How does a small protein grip a surface that is greasy in one place and crowded with both kinds of charge just beside it? That was the problem posed by ureidoacrylate peracid hydrolase, where an alanine-rich helix lay next to strands and loops bearing arginines and glutamates. Every structure and outcome here was computed, and none came from an assay.

The target sequence: MDGPSASDNYAGVFEGRLQPGQRPALLIVDVVAAYLTRGSPLFMDSAAAAKDSNRRLAEAARAASVPVVFTNVEYRPDGSDGGVFYRKAPVLKAFIQGSPLGAFPDDLAPRPGDRVFTKQYPSAFFATGLAAALHAEGVDTLLITGYSTSGCVRASALDAMQHGFVPLVVRDACADRHEAPHAANLFDLQAKYAEVISEAEAIAVIAACAPPA

The starting minibinder, 67 residues long: GQREEIERLLKRLPRLFERARKRGGDVSGPFRIFFDAARDARRNPSSNSEEVLRRLRRAARELRDMR

Predicted complex (target, then binder):
């Protein structure tokens, strides 16, 4: 296309910048076997590299006493708690109770002290109590990672902003099944809701903004 | 080149922040310099490399001086 780029179009209008606050937490959204297992209907080639980034981030966060929070998706065997999202995306039957596709990978599983929120919808904040838990811990900034960039990551970052958290989406730790929605959603996130940062920047946030041990 | 040095500093600076914080230093100033320089490096990787590098080196120096 010969028209101006989206960045050119947004210039002077959507260029606001956010700074991290003082109390970050790491939110790892739906990094589960379904996206990492060949043969799964949700398999993504890019998932493994993003998981490795998440492993490094989680280790850094734990070492710095920055809270680590996981989400996963789980439905009753008959899908009765899946609502409109389950009807829109029938592939979500991969996440019925007991499915191995809903499991956390062995090398990035919750540890004692980590929090886990099981959800049925895209946003980590919808009907989960996550916002209240984070506010109670004095968290003001959220490093957001996981799968998929266009789905649960996008929705969770929007909701994080709406609940008053500074959302820092860590692009190296997010994955999607195709580059086009991945890039488009990172563009929208940077423009209107969040800061899109690298893993190195996220590590620096953990090191600089975490409370003293 | 300058881009390679920028990348090396971006990877090394988290350690300097951790060390300065452990010694009780107020890292907020150097952190703001770092975060803004990193953002500028991402937005315009082929331009302003000298300015970005200067700012990253300043942040590193300030963190080390907090000993």
């Amino acid at each position: 296309m010969d028209g101006p780029s989206a960045s050119d179009n947004y210039a002077g209008v959507f260029e606001g910048r956010l700074q991290p606050g003082q109390r970050p937490a790491l939110l790892i959204v739906d990094v589960v076997a379904a996206y990492l297992t060949r043969g799964s209907p949700l398999f993504m080639d890019s998932a493994a590299a993003a998981k490795d980034s998440n492993r490094r981030l989680a280790e850094a966060a734990r070492a710095a006493s920055v809270p680590v929070v996981f989400t996963n998706v789980e439905y009753r065997p008959d899908g009765s708690d899946g609502g409109v999202f389950y009807r829109k995306a029938p592939v979500l039957k991969a996440f019925i109770q007991g499915s191995p596709l809903g499991a956390f990978p062995d090398d990035l599983a919750p540890r004692p002290g980590d929090r886990v929120f099981t959800k049925q919808y895209p946003s980590a904040f919808f009907a989960t109590g996550l916002a209240a838990a984070l506010h109670a811990e004095g968290v003001d900034t959220l490093l957001i990672t996981g799968y998929s960039t266009s789905g649960c990551v996008r929705a969770s970052a929007l909701d994080a902003m709406q609940h008053g958290f500074v959302p820092l989406v860590v692009r190296d730790a997010c994955a999607d099944r195709h580059e086009a929605p991945h890039a488009a959603n990172l563009f929208d996130l940077q423009a209107k809701y969040a800061e899109v940062i690298s893993e190195a920047e996220a590590i620096a946030v953990i090191a600089a903004c975490a409370p003293p041990a | 080149g300058q881009r390679e040095e920028i990348e090396r500093l971006l990877k090394r600076l988290p350690r300097l922040f951790e060390r300065a914080r452990k010694r009780g230093g107020d890292v907020s100033g150097p952190f703001r310099i770092f975060f803004d320089a990193a953002r500028d490096a991402r937005r315009n990787p082929s331009s302003n490399s000298e300015e970005v590098l200067r700012r990253l080196r300043r942040a590193a120096r300030e963190l080390r001086d907090m000993r």

The binder's first helix lay against the target's A204, A207 and A208, while its second reached across to the charged region. All substitutions were in the binder, and each candidate was compared with the best design so far, the reference.

The first candidate combined D36R and E51P. D36 had hydrogen-bonded to target Q19, while E51, in the third helix, had no lasting contact. The pair likely made a looser binder. No reliable complex emerged, and either a lost hydrogen bond or a proline-disrupted helix could have contributed.

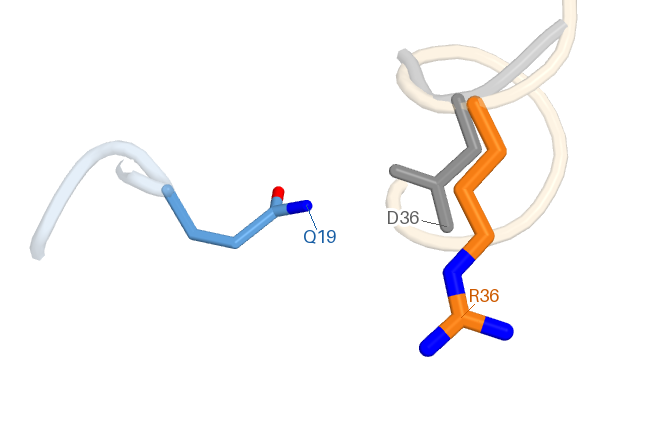
D36R overlaid on the reference pose near target Q19, with the old side chain gray, the new one orange and target residues blue. The close-ups each come from a single predicted structure, whose polar contacts are dashed; a bond that most other predictions lack is treated as absent in the text.

F35W replaced a second-helix ring that rested on target Q19, P20 and I197. The short version: likely better binding. Tryptophan kept those neighbors, reached L168, E195 and V205, and hydrogen-bonded to the L18 backbone. Its larger ring and NH donor apparently suited this hollow, and the candidate became the reference.

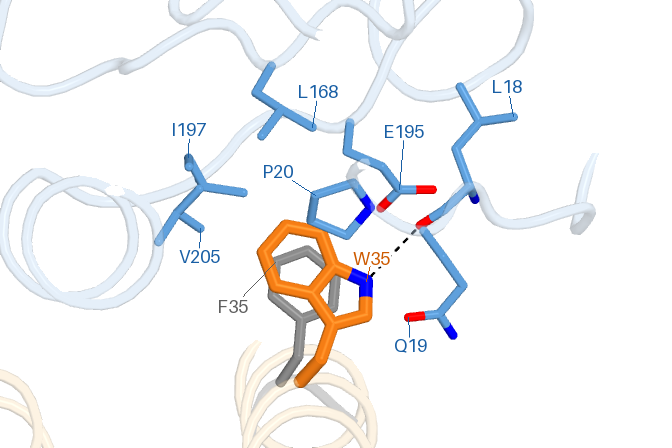
F35W among target L18, Q19, P20, L168, E195, I197 and V205.

Next came R21M with R39K. R21, in the first helix, had touched target A210; R39, in the second, had bonded to the E15 backbone and lain against the like-charged R17. This variant was predicted to lose much affinity. Its placement was uncertain, and neither substitution could be blamed separately.

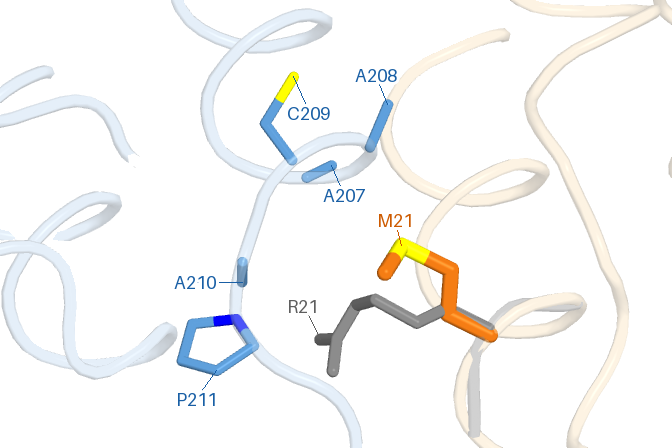
R21M overlaid on the reference pose beside target residues A207 to P211.

R39E reversed the charge of that same arginine beside target E15 and R17. Taken on its own, it appeared binding-neutral in the model. The glutamate still touched R17, as binder R43 now did, but sat near the acidic E195, perhaps trading one repulsion for another. The reference stayed.

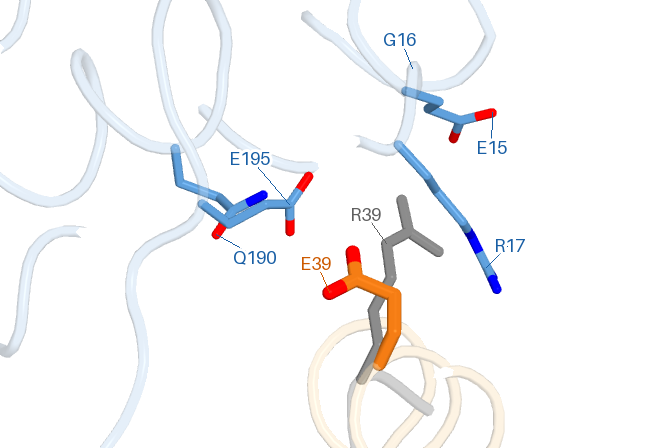
R39E near target E15, R17, Q190 and E195.

R39H was then paired with R42S. Besides R39's contacts, this involved R42, which formed salt bridges with target E195 and E201, bonded to the V196 backbone and touched I197, close to the positive R171. Applied to the reference, the pair was predicted to disfavor binding. The complex was poorly defined, possibly because neither arginine remained to serve the target's glutamates.

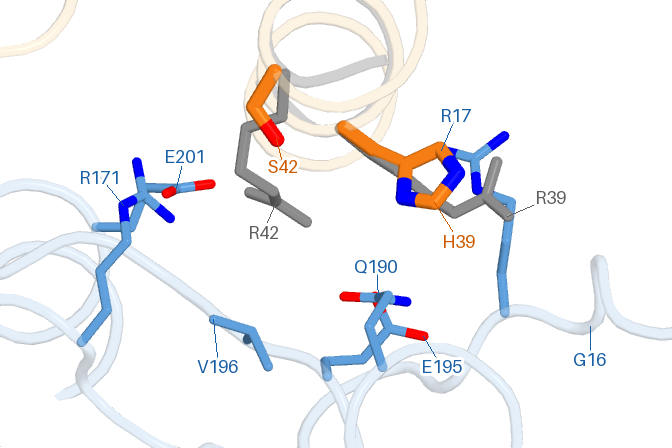
R39H and R42S near target R17, R171, E195, V196 and E201.

W35F with D36R altered both the tryptophan anchored at target L18 and the aspartate bonded to Q19. Together they made predicted binding much weaker, with no dependable pose. Undoing the earlier tryptophan gain plausibly accounted for part of that.

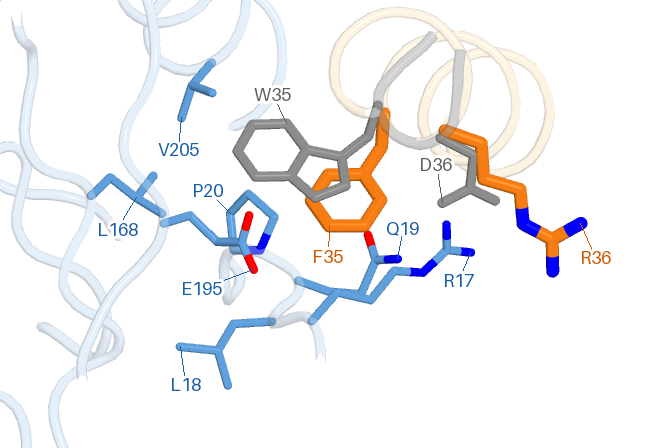
W35F and D36R overlaid on the reference pose near target L18, Q19, P20 and L168.

D36M changed only the aspartate bonded to target Q19. It likely made a far looser binder, and the model could not settle its position. Since methionine and both arginine-containing candidates had fared poorly, a short, acidic side chain seemed preferable here.

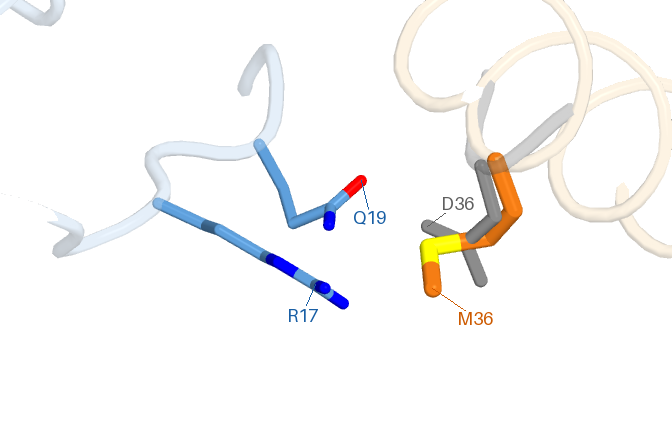
D36M beside target R17 and Q19.

R42E and R43Q came together. R42 had bridged target E195 and E201 while sitting near R171, and R43 had paired with E15. In short, binding was likely far better. E42 formed a salt bridge with R171, Q43 hydrogen-bonded to R17, and binder R39 took over the links to E201 and the V196 backbone. Target Q19 lost its contacts with W35 and D36, so that hydrogen bond was evidently dispensable in this arrangement. Better charge matching probably explained the gain, though the credit belonged to the pair. This became the reference.

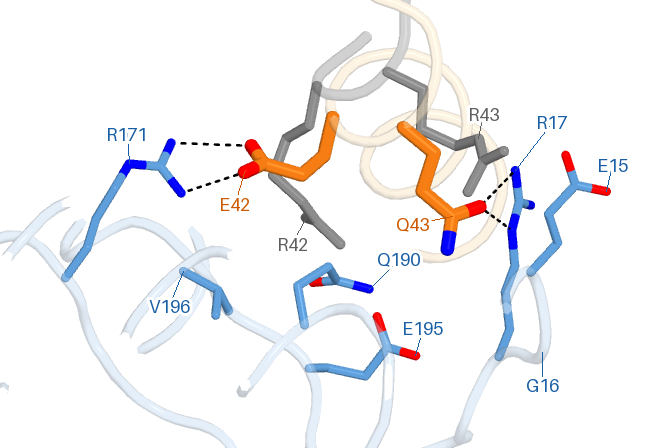
R42E and R43Q near target E15, R17, R171, E195 and V196.

A38L enlarged a second-helix alanine that sat against target E201. The variant was expected to lose a great deal of affinity. Leucine touched only that same glutamate, so the contacts gave no clear explanation, though crowding was plausible.

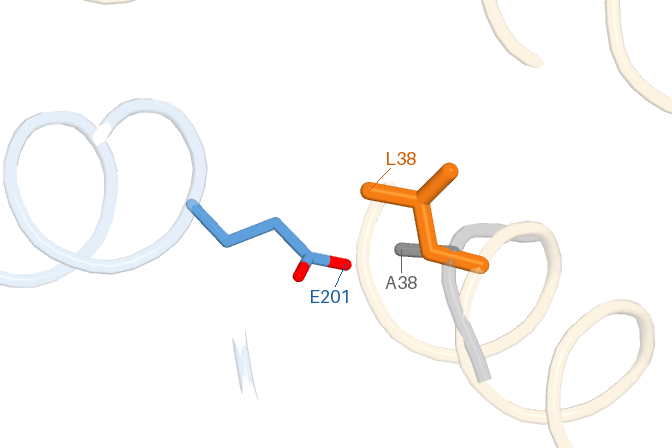
A38L beside target E201.

W35L replaced the ring that bonded to the target's L18 backbone and lay against P20, L168, E195, I197 and V205. By itself, it appeared to disfavor binding strongly, and no convincing complex was computed. Leucine offered neither the broad face nor the donor, suggesting that hydrophobicity alone was insufficient.

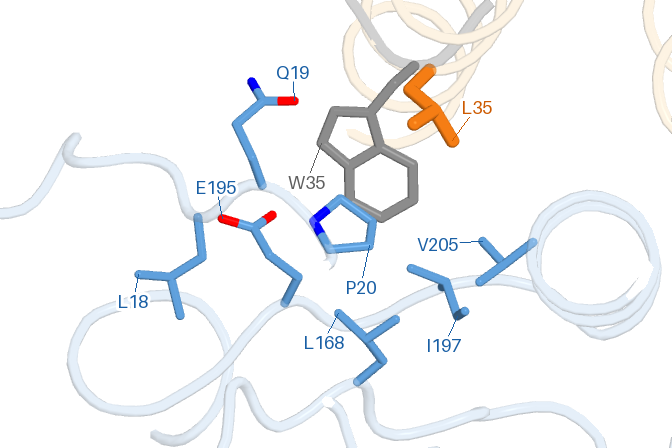
W35L overlaid on the reference pose among target L18, P20, L168, I197 and V205.

P14D changed a first-helix proline resting on target I203 and A204. Applied to the reference, it heavily disfavored predicted binding. The pose was unresolved, but burying a carboxylate against nonpolar side chains would be costly.

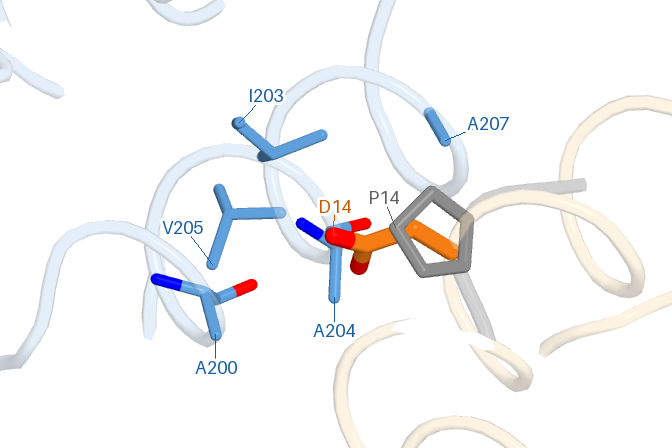
P14D overlaid on the reference pose near target A200, I203, A204 and A207.

P14E with W35F altered that same contact with target I203 and A204, along with the tryptophan at L18. The combination made modelled binding far weaker and left no trustworthy pose. Both an acid on a greasy patch and the smaller ring were suspects.

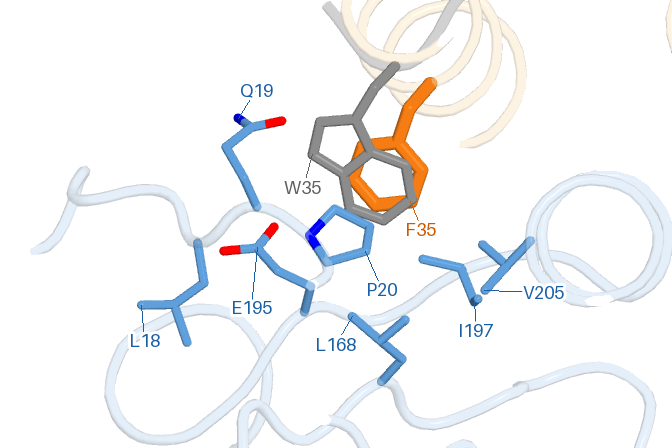
W35F among target L18, P20, L168, I197 and V205.

F17V shrank the binder's first-helix phenylalanine, which covered target A204, A207 and A208. It likely made a looser binder. Valine kept A207 and A208 but missed A204, and small contacts came and went elsewhere. It probably covered this flat alanine surface less completely.

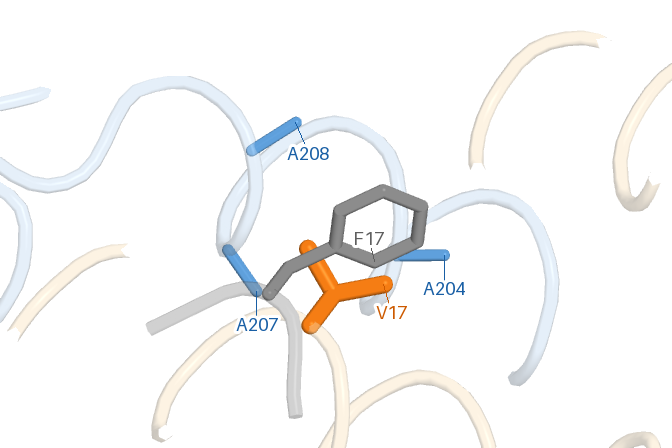
F17V against target A204, A207 and A208.

A38K put a positive charge on the position touching target E201. The short version: likely much worse binding. Lysine touched E201 without a salt bridge and approached the positive R17. The binder shifted, pulling its F17 off A207 and A208 and its R21 off A208. Taken with leucine, this suggested little room at position 38.

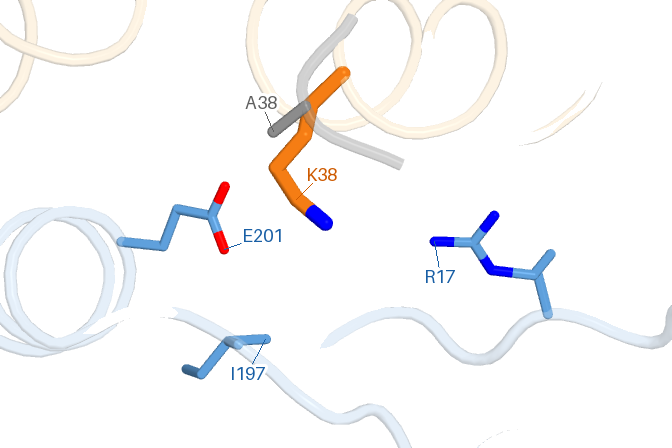
A38K near target R17, I197 and E201.

F17W enlarged the binder ring lying over target A204, A207 and A208. This variant was predicted to lose substantial affinity, and could not be placed reliably. With valine apparently too small, tryptophan may have been too bulky.

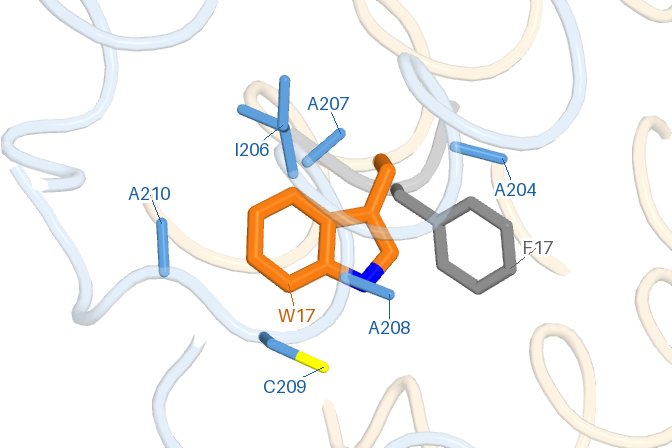
F17W near target A204, A207, A208 and A210.

P14A exchanged the proline on target I203 and A204 for alanine. Taken on its own, it appeared to favor binding in the model. Alanine kept both contacts, while binder L10 reached A200, F34 reached V205 and R39 bonded to Q190. Staying small and uncharged while restoring a backbone NH may have let the helix seat better. The substitution was carried forward.

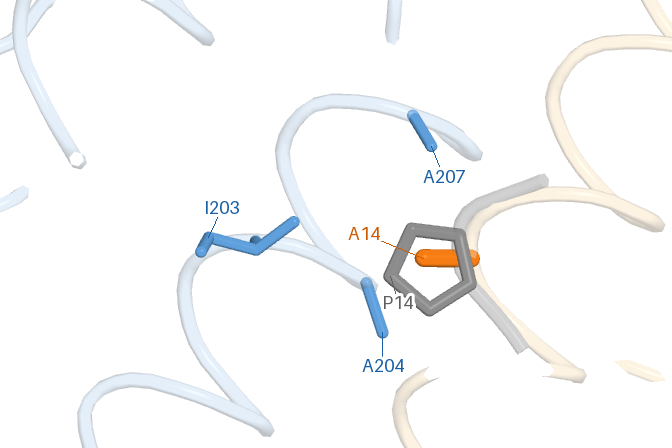
P14A beside target I203, A204 and A207.

R39E was tried on this new reference, where R39 touched target R17, bridged E195 and E201, and bonded to Q190 and the V196 backbone. Here it was predicted to disfavor binding sharply, leaving no credible pose. The once-neutral substitution probably hurt because R39 had inherited R42's acidic partners, which a glutamate would repel.

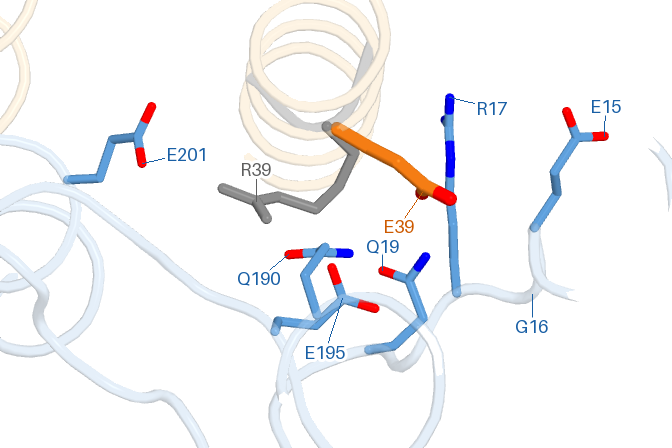
R39E overlaid on the reference pose near target R17, Q190, E195 and E201.

The best design therefore carried P14A, F35W, R42E and R43Q. It had a confidently modelled interface and was predicted to bind far better than the start.

Its sequence: GQREEIERLLKRLARLFERARKRGGDVSGPFRIFWDAARDAEQNPSSNSEEVLRRLRRAARELRDMR

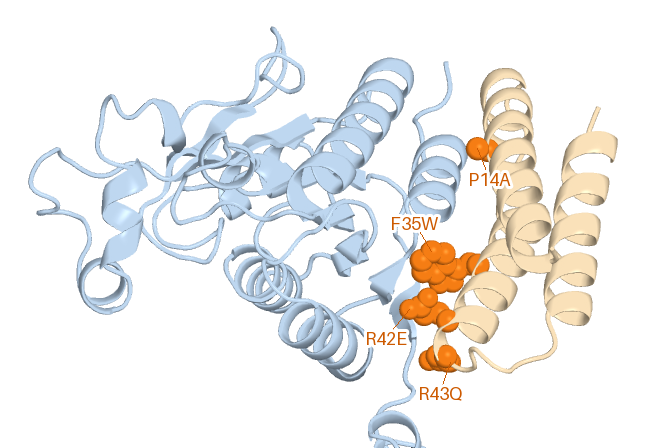
The final complex, with the target pale blue, the binder pale orange and side chains that differ from the start as orange spheres.

So what did this target want? Along its alanine-rich helix, the predictions favored a small, uncharged residue at binder position 14 and phenylalanine at 17, supported by L10, R21, F31 and F34. They favored tryptophan at 35, filling the hollow and bonding to the target's L18 backbone, with aspartate retained at 36 and alanine at 38.

In the charged region, they favored matched partners: binder R39 for target E195 and E201, E42 for R171, and D40 and Q43 for R17. They argued against acid at 14, a much smaller or larger residue at 17, shrinking 35, bulk at 38, and reversing the charge at 39 once that arginine alone served the target's glutamates.